The target is TsaE, a bacterial protein involved in making the tRNA modification threonylcarbamoyladenosine. The site lies where its N-terminal strand runs near its C-terminal tail, with a helix alongside. The binder is a nanobody, numbered sequentially along its chain rather than by an antibody scheme.

Target sequence: MSTDKTLQLSSASFEETEKLGEAIGRQLKGGEVIELTSDLGGGKTTFVRGLARGMGSSDKVASPTFTVSKQYTAGDLRLVHYDFYRLHDPGLLQYELAEFIDDSKIITVVEWADIVHDVLPANRFTLSIKSTGDTSRQITAHVPTSLAYLLSEVS

Starting nanobody: DVQLVESGGGLVNPGGSLRLSCAASGRTVSDLNMGWFRQAPGKEREFVVAILKSGLTQDAVSLEGRFTISRDNAKNTVYLQINSLRPEDTAVYYCASGDKSFLDDLQSASTYDYWGQGTLVTVSS

Co-folded model of the target and the binder:
């Protein structure tokens, strides 16, 4: 039925990366799962800051690498951001993650998801960020047709 | 109306580099989505790379990052930098522009309203 797309994007600055996140964030309806991959310091938190702003959150966005997760409120929606970088075993967090993925009012963003990959739905937006300079990034997006609306306002 | 004029094509050796130019008139290039397409002999026109109004760029995954778009707003010109040229890069290269901001559809020629006449790049064997 649907065909996934692979898009390569280049961002020249942190501002462009954040604006990309913001444009996507404005389209979030609840229930979406977003997988982020990159090397350390690749701009994932910058992208999530954009997402939260686009959703309408005024919460301060910070990396969840040491806390494993952070949550941000935007009206009746909630953005839950996991970073499994420091974990070898998700333990009970995999059950929490599975519960959040099924919640229509939660957007779930997952970094370093190897240890929870089996929990993630096939119907998810995947975004890989690779450093190409101090502030520049190559961004590869894998976009199921059902989630193509997330890109409708990127300009 | 937008008018686009490509230049910079020619004969080049394999492994070389080439920069194509697309001079625009009628509208400012930063107000448009701008793209490069190419058409090899006997083949359909294919997407190469595009730049959005915002400055974000999208390139064809199959081209392995060898093609880079940039723009110079002061000269109202868009460039295509082609590196590591191969014989299969031989084609007529077209500059295109459009108003619509559909990142997931920028690779479709139908997204673009205005086209240049093309410039020929020939990579010797």
């Amino acid at each position: 039925m649907s065909t996934d797309k692979t898009l390569q994007l280049s961002s020249a600055s942190f501002e462009e990366t954040e604006k990309l996140g913001e444009a996507i964030g404005r389209q979030l309806k609840g229930g979406e799962v977003i997988e982020l991959t990159s090397d350390l310091g690749g701009g994932k938190t910058t992208f999530v800051r954009g997402l939260a702003r686009g959703m309408g959150s005024s919460d301060k966005v910070a990396s969840p690498t040491f806390t494993v997760s952070k949550q941000y409120t935007a009206g009746d929606l909630r953005l839950v951001h996991y970073d499994f970088y420091r974990l070898h075993d998700p333990g009970l967090l995999q059950y929490e993650l599975a519960e959040f993925i099924d919640d229509s009012k939660i957007i779930t963003v997952v970094e370093w998801a190897d240890i929870v990959h089996d929990v993630l739905p096939a119907n998810r937006f995947t975004l890989s960020i690779k450093s190409t300079g101090d502030t520049s990034r190559q961004i590869t997006a894998h976009v199921p047709t059902s989630l193509a609306y997330l890109l409708s306002e990127v300009s | 109306d937008v008018q686009l004029v490509e230049s910079g094509g020619g004969l080049v050796n394999p492994g070389g580099s080439l920069r194509l130019s697309c001079a625009a008139s009628g509208r400012t290039v930063s107000d448009l989505n701008m793209g490069w397409f190419r058409q090899a002999p006997g083949k359909e026109r294919e997407f190469v790379v595009a730049i959005l109004k915002s400055g974000l760029t999208q390139d064809a995954v199959s081209l392995e990052g060898r093609f880079t778009i940039s723009r110079d707003n002061a000269k109202n010109t868009v460039y295509l930098q082609i590196n590591s040229l191969r014989p299969e890069d031989t084609a007529v290269y077209y500059c295109a522009s459009g108003d619509k901001s559909f990142l997931d559809d920028l690779q479709s020629a139908s997204t673009y309203d205005y086209w240049g006449q093309g410039t020929l790049v020939t990579v010797s064997s």

All structures and binding outcomes here come from computation, not measurement. Each candidate is made from, and compared with, the parent sequence, meaning the best design so far. At the start, the nanobody's CDR2 loop meets the target's Ser10, Ser11, Leu20 and Ser155, while CDR3 reaches Lys5, Leu7, Leu9, Leu151, Val154 and Ser155.

## Candidate 1: S54K

S54K sends computed binding sharply down. In the parent sequence, Ser54 of CDR2 hydrogen-bonds to the backbone of the target's last residue, Ser155. The lysine variant has no reliable pose, perhaps because a long, charged side chain cannot reproduce that short-range bond.

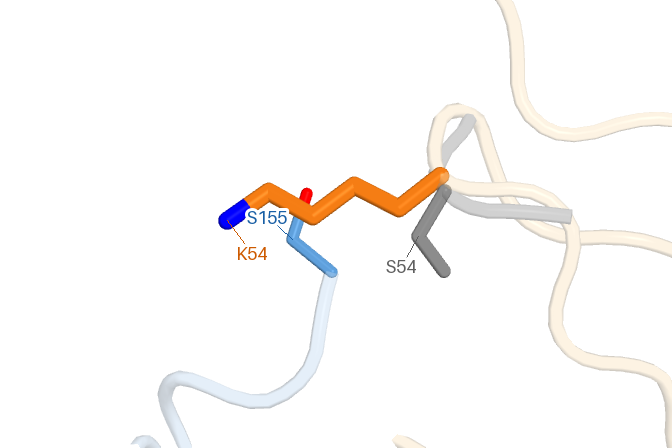
S54K near the target's Ser155, overlaid on the parent pose, with the old side chain gray, the new one orange and target residues blue. These views use one predicted model apiece and draw its polar contacts as dashes; a bond that most other predictions lack is treated as absent in the text.

## Candidate 2: T57E

With T57E, computed binding falls steeply. Thr57 in CDR2 pairs backbone to backbone with the target's Ser10, and the variant cannot be placed with confidence. Glutamate has the same backbone atoms, but it favors an extended strand less than threonine does and adds a charge, either of which might unsettle the pairing.

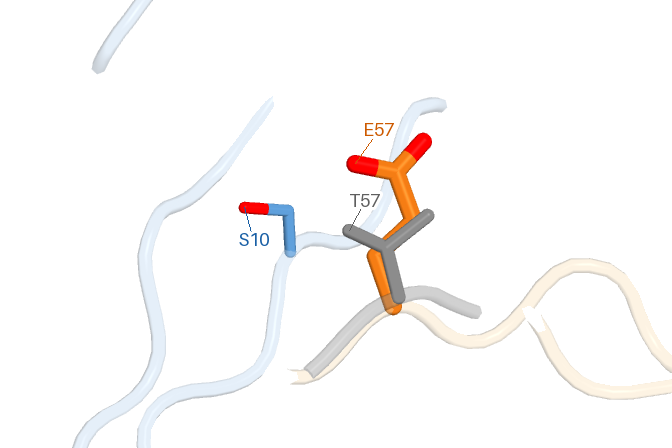
T57E overlaid on the parent pose, beside the target's Ser10.

## Candidate 3: L56V

Computed binding goes down with L56V. Leu56 in CDR2 rests against the target's Ser11 and Leu20, whereas the valine variant's pose is uncertain. Valine is also nonpolar, but may be too short to fill the same space.

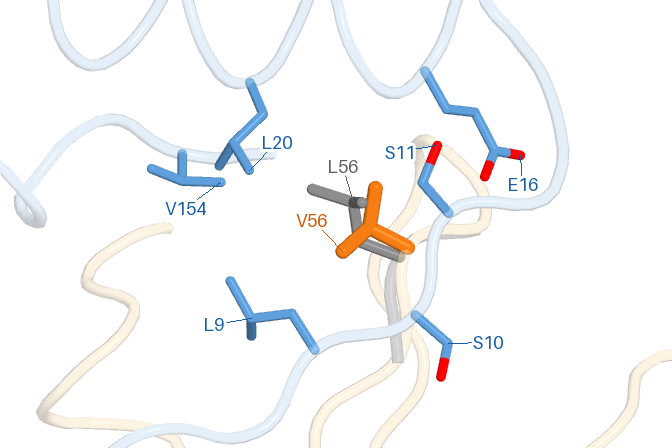
L56V among the target's Leu9, Ser10, Ser11, Glu16, Leu20 and Val154.

## Candidate 4: S101Y

S101Y lowers computed binding. The small Ser101 of CDR3 lies against the target's Ser155, and no dependable pose emerges with tyrosine. An aromatic ring may be too bulky this close to the tail.

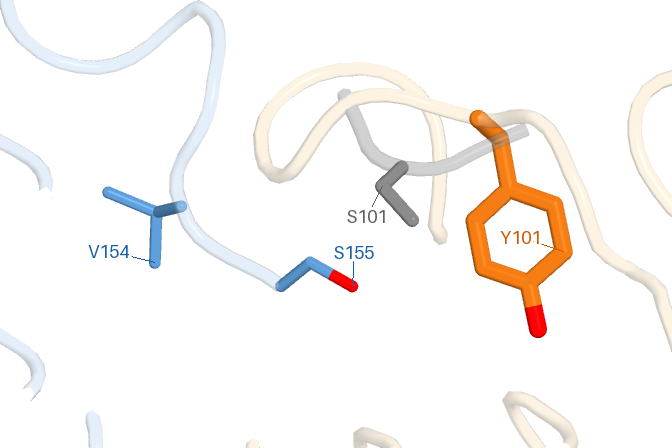
S101Y beside the target's Val154 and Ser155.

## Candidate 5: L52Y+L56V

L52Y+L56V brings a large drop in computed binding. In the parent's CDR2, Leu52 touches the target's Ser155 and Leu56 touches Ser11 and Leu20; the variant's placement is unresolved. L56V alone costs less, so tyrosine probably adds a penalty, possibly by crowding the tail.

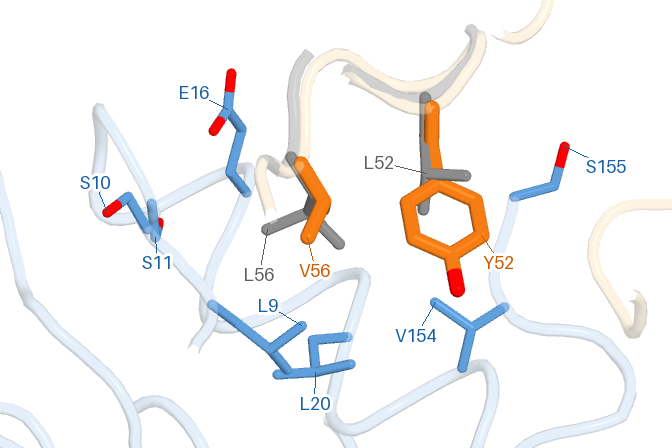
L52Y+L56V overlaid on the parent pose, with the target's Leu9 to Ser11, Glu16, Leu20, Val154 and Ser155.

## Candidate 6: Q58W+D104E

For Q58W+D104E, computed binding is much lower. Gln58 in CDR2 only grazes the target's Leu7, Gln8 and Leu9, while Asp104 in CDR3 lies against Lys5. Both replacements are larger, and with no trustworthy pose, neither can be singled out.

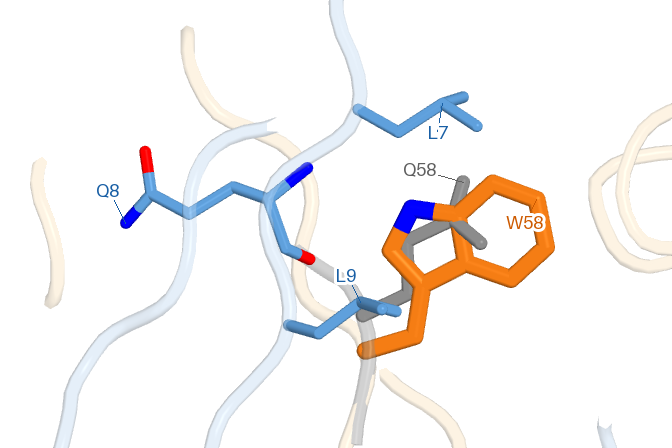
Q58W beside the target's Leu7, Gln8 and Leu9.

## Candidate 7: L52I+D104R

Computed binding goes far down with L52I+D104R. The parent's Leu52 contacts the target's Ser155 and its Asp104 contacts Lys5, but the variant has no clear pose. Putting positive arginine beside a lysine is a plausible cause, though the pair does not isolate it.

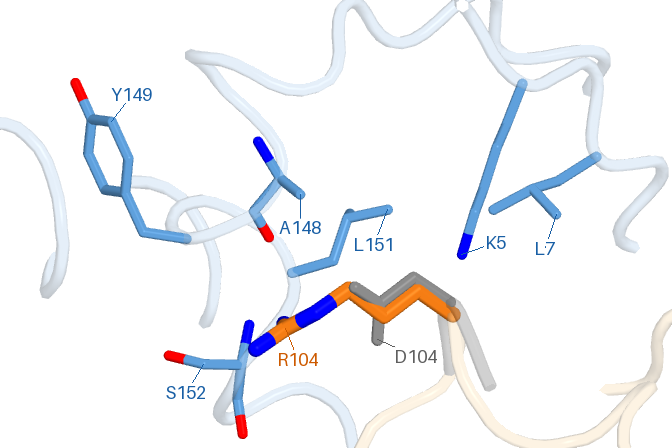
D104R overlaid on the parent pose, near the target's Lys5, Leu7, Ala148, Leu151 and Ser152.

## Candidate 8: A109P

A109P sends computed binding sharply up. Neither alanine nor proline at this CDR3 position makes a lasting target contact. Elsewhere, the binder's Leu56 trades the target's Leu20 for Leu9, and its Asp59 gains a hydrogen bond and packing with Gln8. Proline restricts the backbone, so it may hold CDR3 in a shape that seats the nanobody better. This becomes the parent sequence.

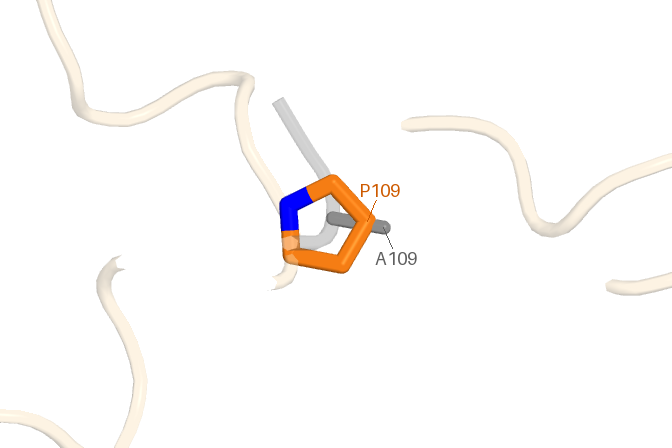
A109P, with no target residue close enough to be drawn.

## Candidate 9: T57I

Computed binding declines with T57I. Isoleucine keeps the backbone hydrogen bond to the target's Ser10, but the binder's nearby Asp59 loses a hydrogen bond to Gln8. Since glutamate also does poorly here, threonine's combination of small size, branching and a hydroxyl seems to matter.

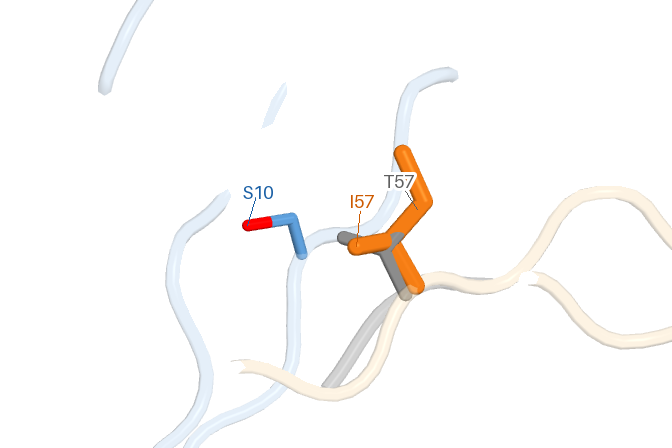
T57I beside the target's Ser10.

## Candidate 10: L56S+L103E+D104N

L56S+L103E+D104N cuts computed binding severely. In the parent, Leu56 packs against the target's Leu9 and Ser11, and Leu103 of CDR3 sits among Leu7, Leu9, Leu151 and Val154. Asp104 touches Leu151 and has a backbone hydrogen bond with Lys5. The variant finds no convincing pose. Replacing nonpolar packing with polar or charged groups is likely costly, but each mutation's share is unknown.

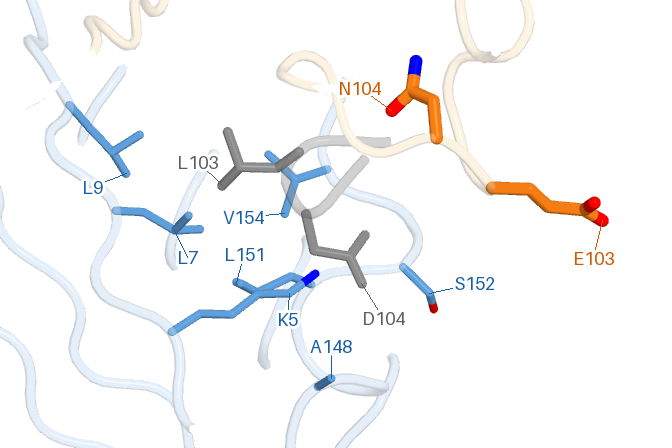
L103E and D104N overlaid on the parent pose, with the target's Lys5, Leu7, Leu9, Ala148, Leu151, Ser152 and Val154.

## Candidate 11: K100R

K100R takes computed binding down. Neither side chain at this CDR3 position holds on to the target, yet CDR2 shifts. Ser54 gains a backbone bond with the target's Ser155, Leu56 moves from Leu9 to Leu20, Gln58 leaves Leu9, and Asp59 loses its backbone bond with Gln8. The looser hold on the strand may explain the decline.

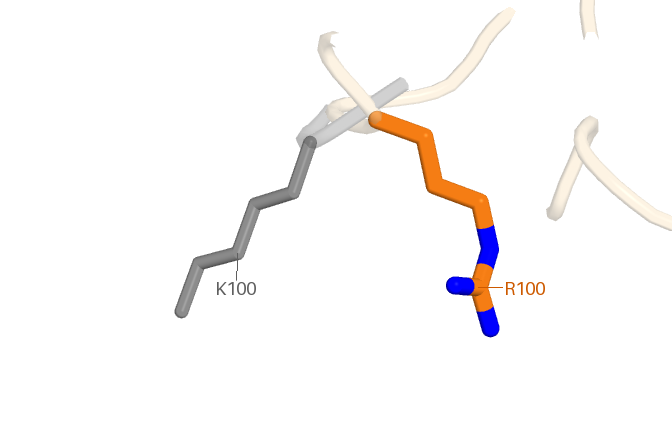
K100R, with no target residue near enough to show.

## Candidate 12: F102N

With F102N, computed binding goes down. Phe102 in CDR3 lies on the target's Ser152 and Glu153, while asparagine only brushes Leu151, Ser152 and Val154. In this background, the smaller residue appears to give up packing without gaining a bond.

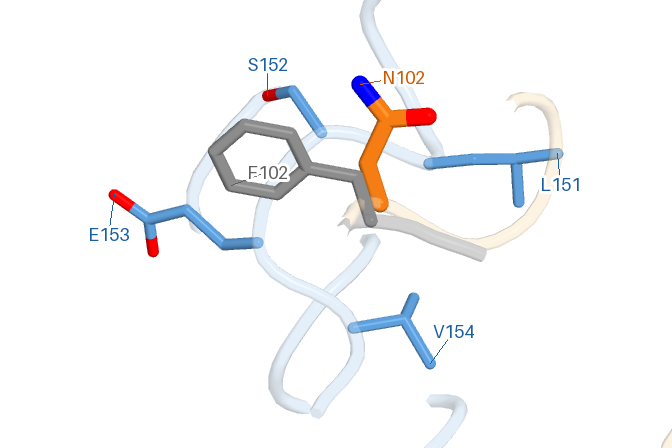
F102N beside the target's Leu151 to Val154.

## Candidate 13: Q58L+K100R+F102N

Q58L+K100R+F102N raises computed binding. Where Gln58 touched the target's Leu9, leucine covers both Leu7 and Leu9, a natural nonpolar match. Arg100 stays out of contact, and Asn102 now packs against Ser152 and pairs with its backbone. The binder's Ser101 gains a backbone bond to Val154, while Asp59 swaps a hydrogen bond to Gln8 for one to Ser10.

K100R and F102N are each unfavorable alone, which points toward Leu58, although the mutations may depend on one another. All three enter the parent sequence.

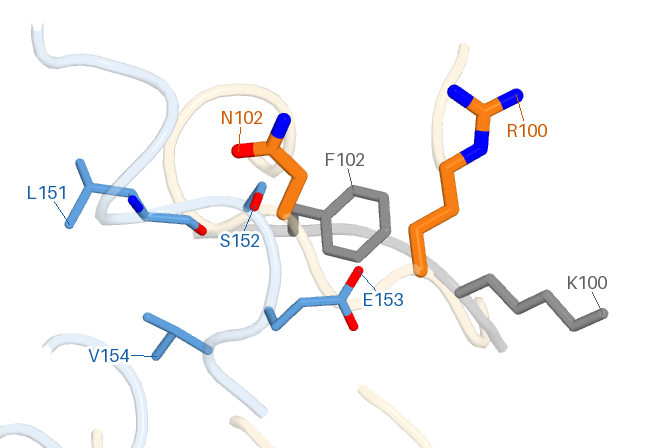
K100R and F102N, shown with the target's Leu151 to Val154.

## Candidate 14: S101D+L103F

Computed binding plunges with S101D+L103F. The parent's Ser101 touches the target's Glu153 and bonds to the Val154 backbone. Leu103 fills the patch of Leu7, Leu9, Leu151 and Val154 and bonds to the Leu151 backbone. The variant's pose is unreliable: aspartate could repel Glu153, phenylalanine could overfill the patch, or both.

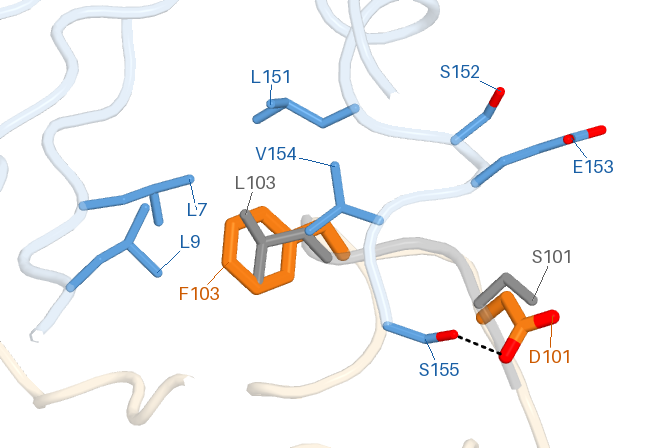
S101D+L103F with the target's Leu7, Leu9 and Leu151 to Ser155.

## Candidate 15: L52I+D99T

L52I+D99T moves computed binding up. Isoleucine touches the target's Val154 and Ser155 just as leucine did, and position 99 in CDR3 makes no steady contact before or after. The binder's Ser54 loses its hydrogen bond to Ser155, so the contacts do not explain the gain. Isoleucine is tolerated here, which casts more suspicion on D104R in candidate 7. Both mutations are kept.

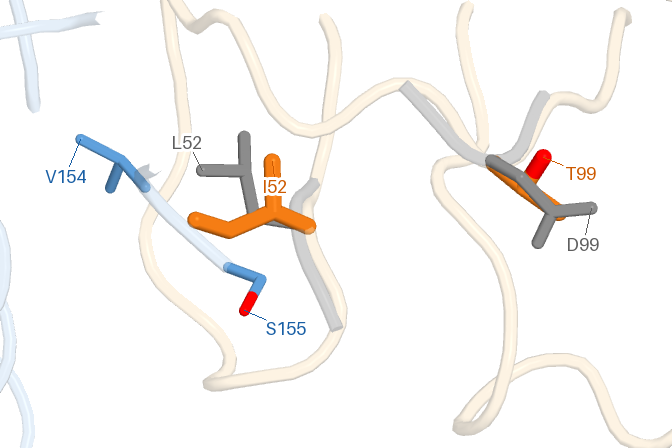
L52I+D99T, shown with the target's Val154 and Ser155.

## Candidate 16: D59T+D105E

Computed binding rises with D59T+D105E. Thr59 in CDR2 keeps the backbone bond to the target's Gln8 but not aspartate's packing against it, and position 105 in CDR3 remains out of steady contact. The binder's Lys53 gains packing on Ser155, while Asp104 exchanges packing on Lys5 for a backbone hydrogen bond with it and contact with Leu151. Hydrogen bonds from Ser101 to Glu153 and from Asn102 to Ser152 disappear.

Threonine's preference for strands may help, but the mutations are not tested separately. Both pass into the parent sequence.

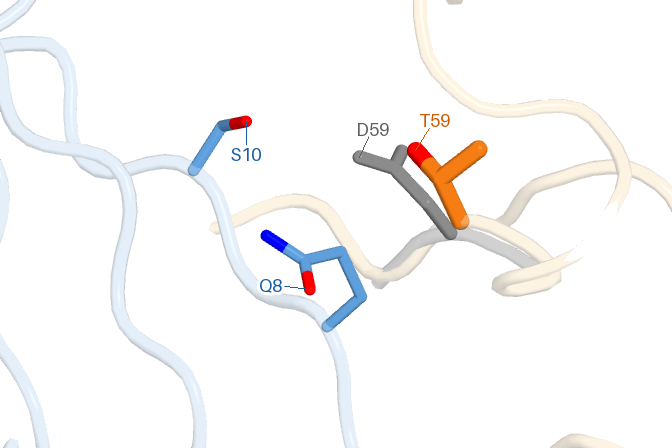
D59T beside the target's Gln8 and Ser10.

## Candidate 17: L56H

L56H drives computed binding far down. Leu56 packs against the target's Leu9 and Ser11, and the histidine variant has no well-defined pose. Taken with the valine result, this suggests that the spot needs both leucine's reach and its nonpolar surface.

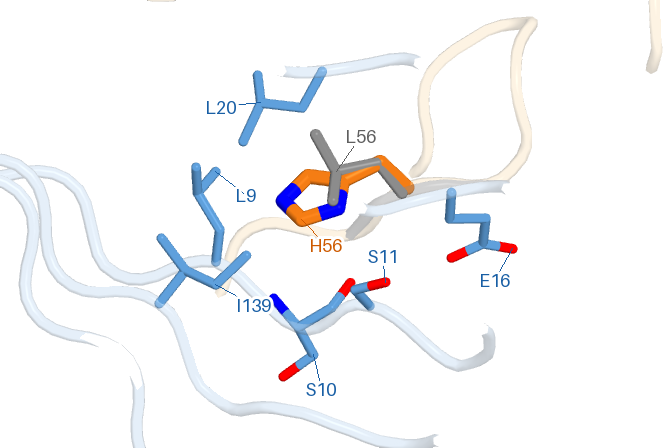
L56H overlaid on the parent pose, among the target's Leu9 to Ser11, Glu16, Leu20 and Ile139.

## Candidate 18: L58Q

Under L58Q, computed binding drops heavily. Glutamine still touches the target's Leu7 and Leu9, so the difference presumably lies in chemistry: a polar amide is a poor partner for leucines. This reversal isolates position 58 and shows that leucine matters to the prediction in this background.

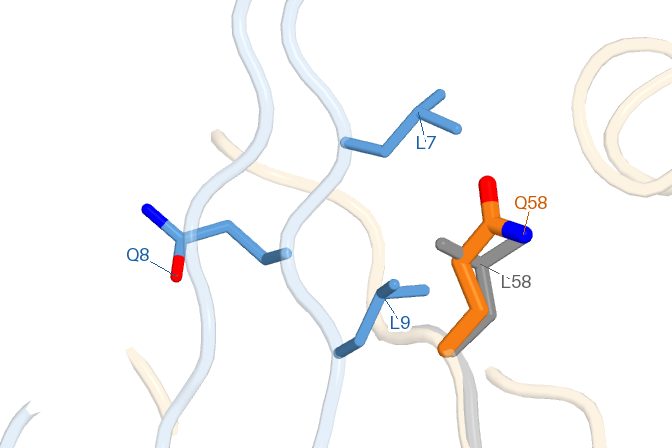
L58Q beside the target's Leu7, Gln8 and Leu9.

## What the predictions favor

The best design is candidate 16, carrying L52I+Q58L+D59T+D99T+K100R+F102N+D105E+A109P. Its computed binding is far above the start's, and its interface is modelled with confidence.

Final nanobody: DVQLVESGGGLVNPGGSLRLSCAASGRTVSDLNMGWFRQAPGKEREFVVAIIKSGLTLTAVSLEGRFTISRDNAKNTVYLQINSLRPEDTAVYYCASGTRSNLDELQSPSTYDYWGQGTLVTVSS

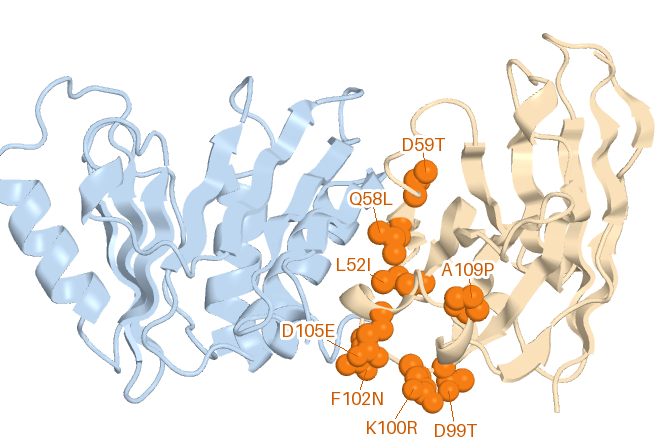
The final complex, with the target pale blue, the binder pale orange and side chains that differ from the start as orange spheres.

The predictions favor a binder that pairs with the target's backbone on both sides of a nonpolar patch. The binder's Thr57 and Thr59 bond to Ser10 and Gln8 on the strand, while Ser101 and Leu103 bond to Val154 and Leu151 at the C-terminal end. Threonine is preferred at 57, and a small, uncharged residue appears to suit 101.

Leucines at binder positions 56, 58 and 103 cover the patch formed by the target's Leu7, Leu9, Leu151 and Val154, with aliphatic Ile52 against the tail. The evidence is direct for 56 and 58, but comes only from combined mutations for 52 and 103. At the rim, the binder's Asp104 forms a salt bridge with Lys5, and framework Glu64 hydrogen-bonds to Gln138. Pro109 gives a large predicted gain without any steady target contact.

The predictions argue against polar or shorter replacements for the leucines, lysine at 54, glutamate or isoleucine at 57, and tyrosine at 101. Less certainly, they disfavor aromatic rings at 52, 58 and 103, and a positive charge facing the target's Lys5.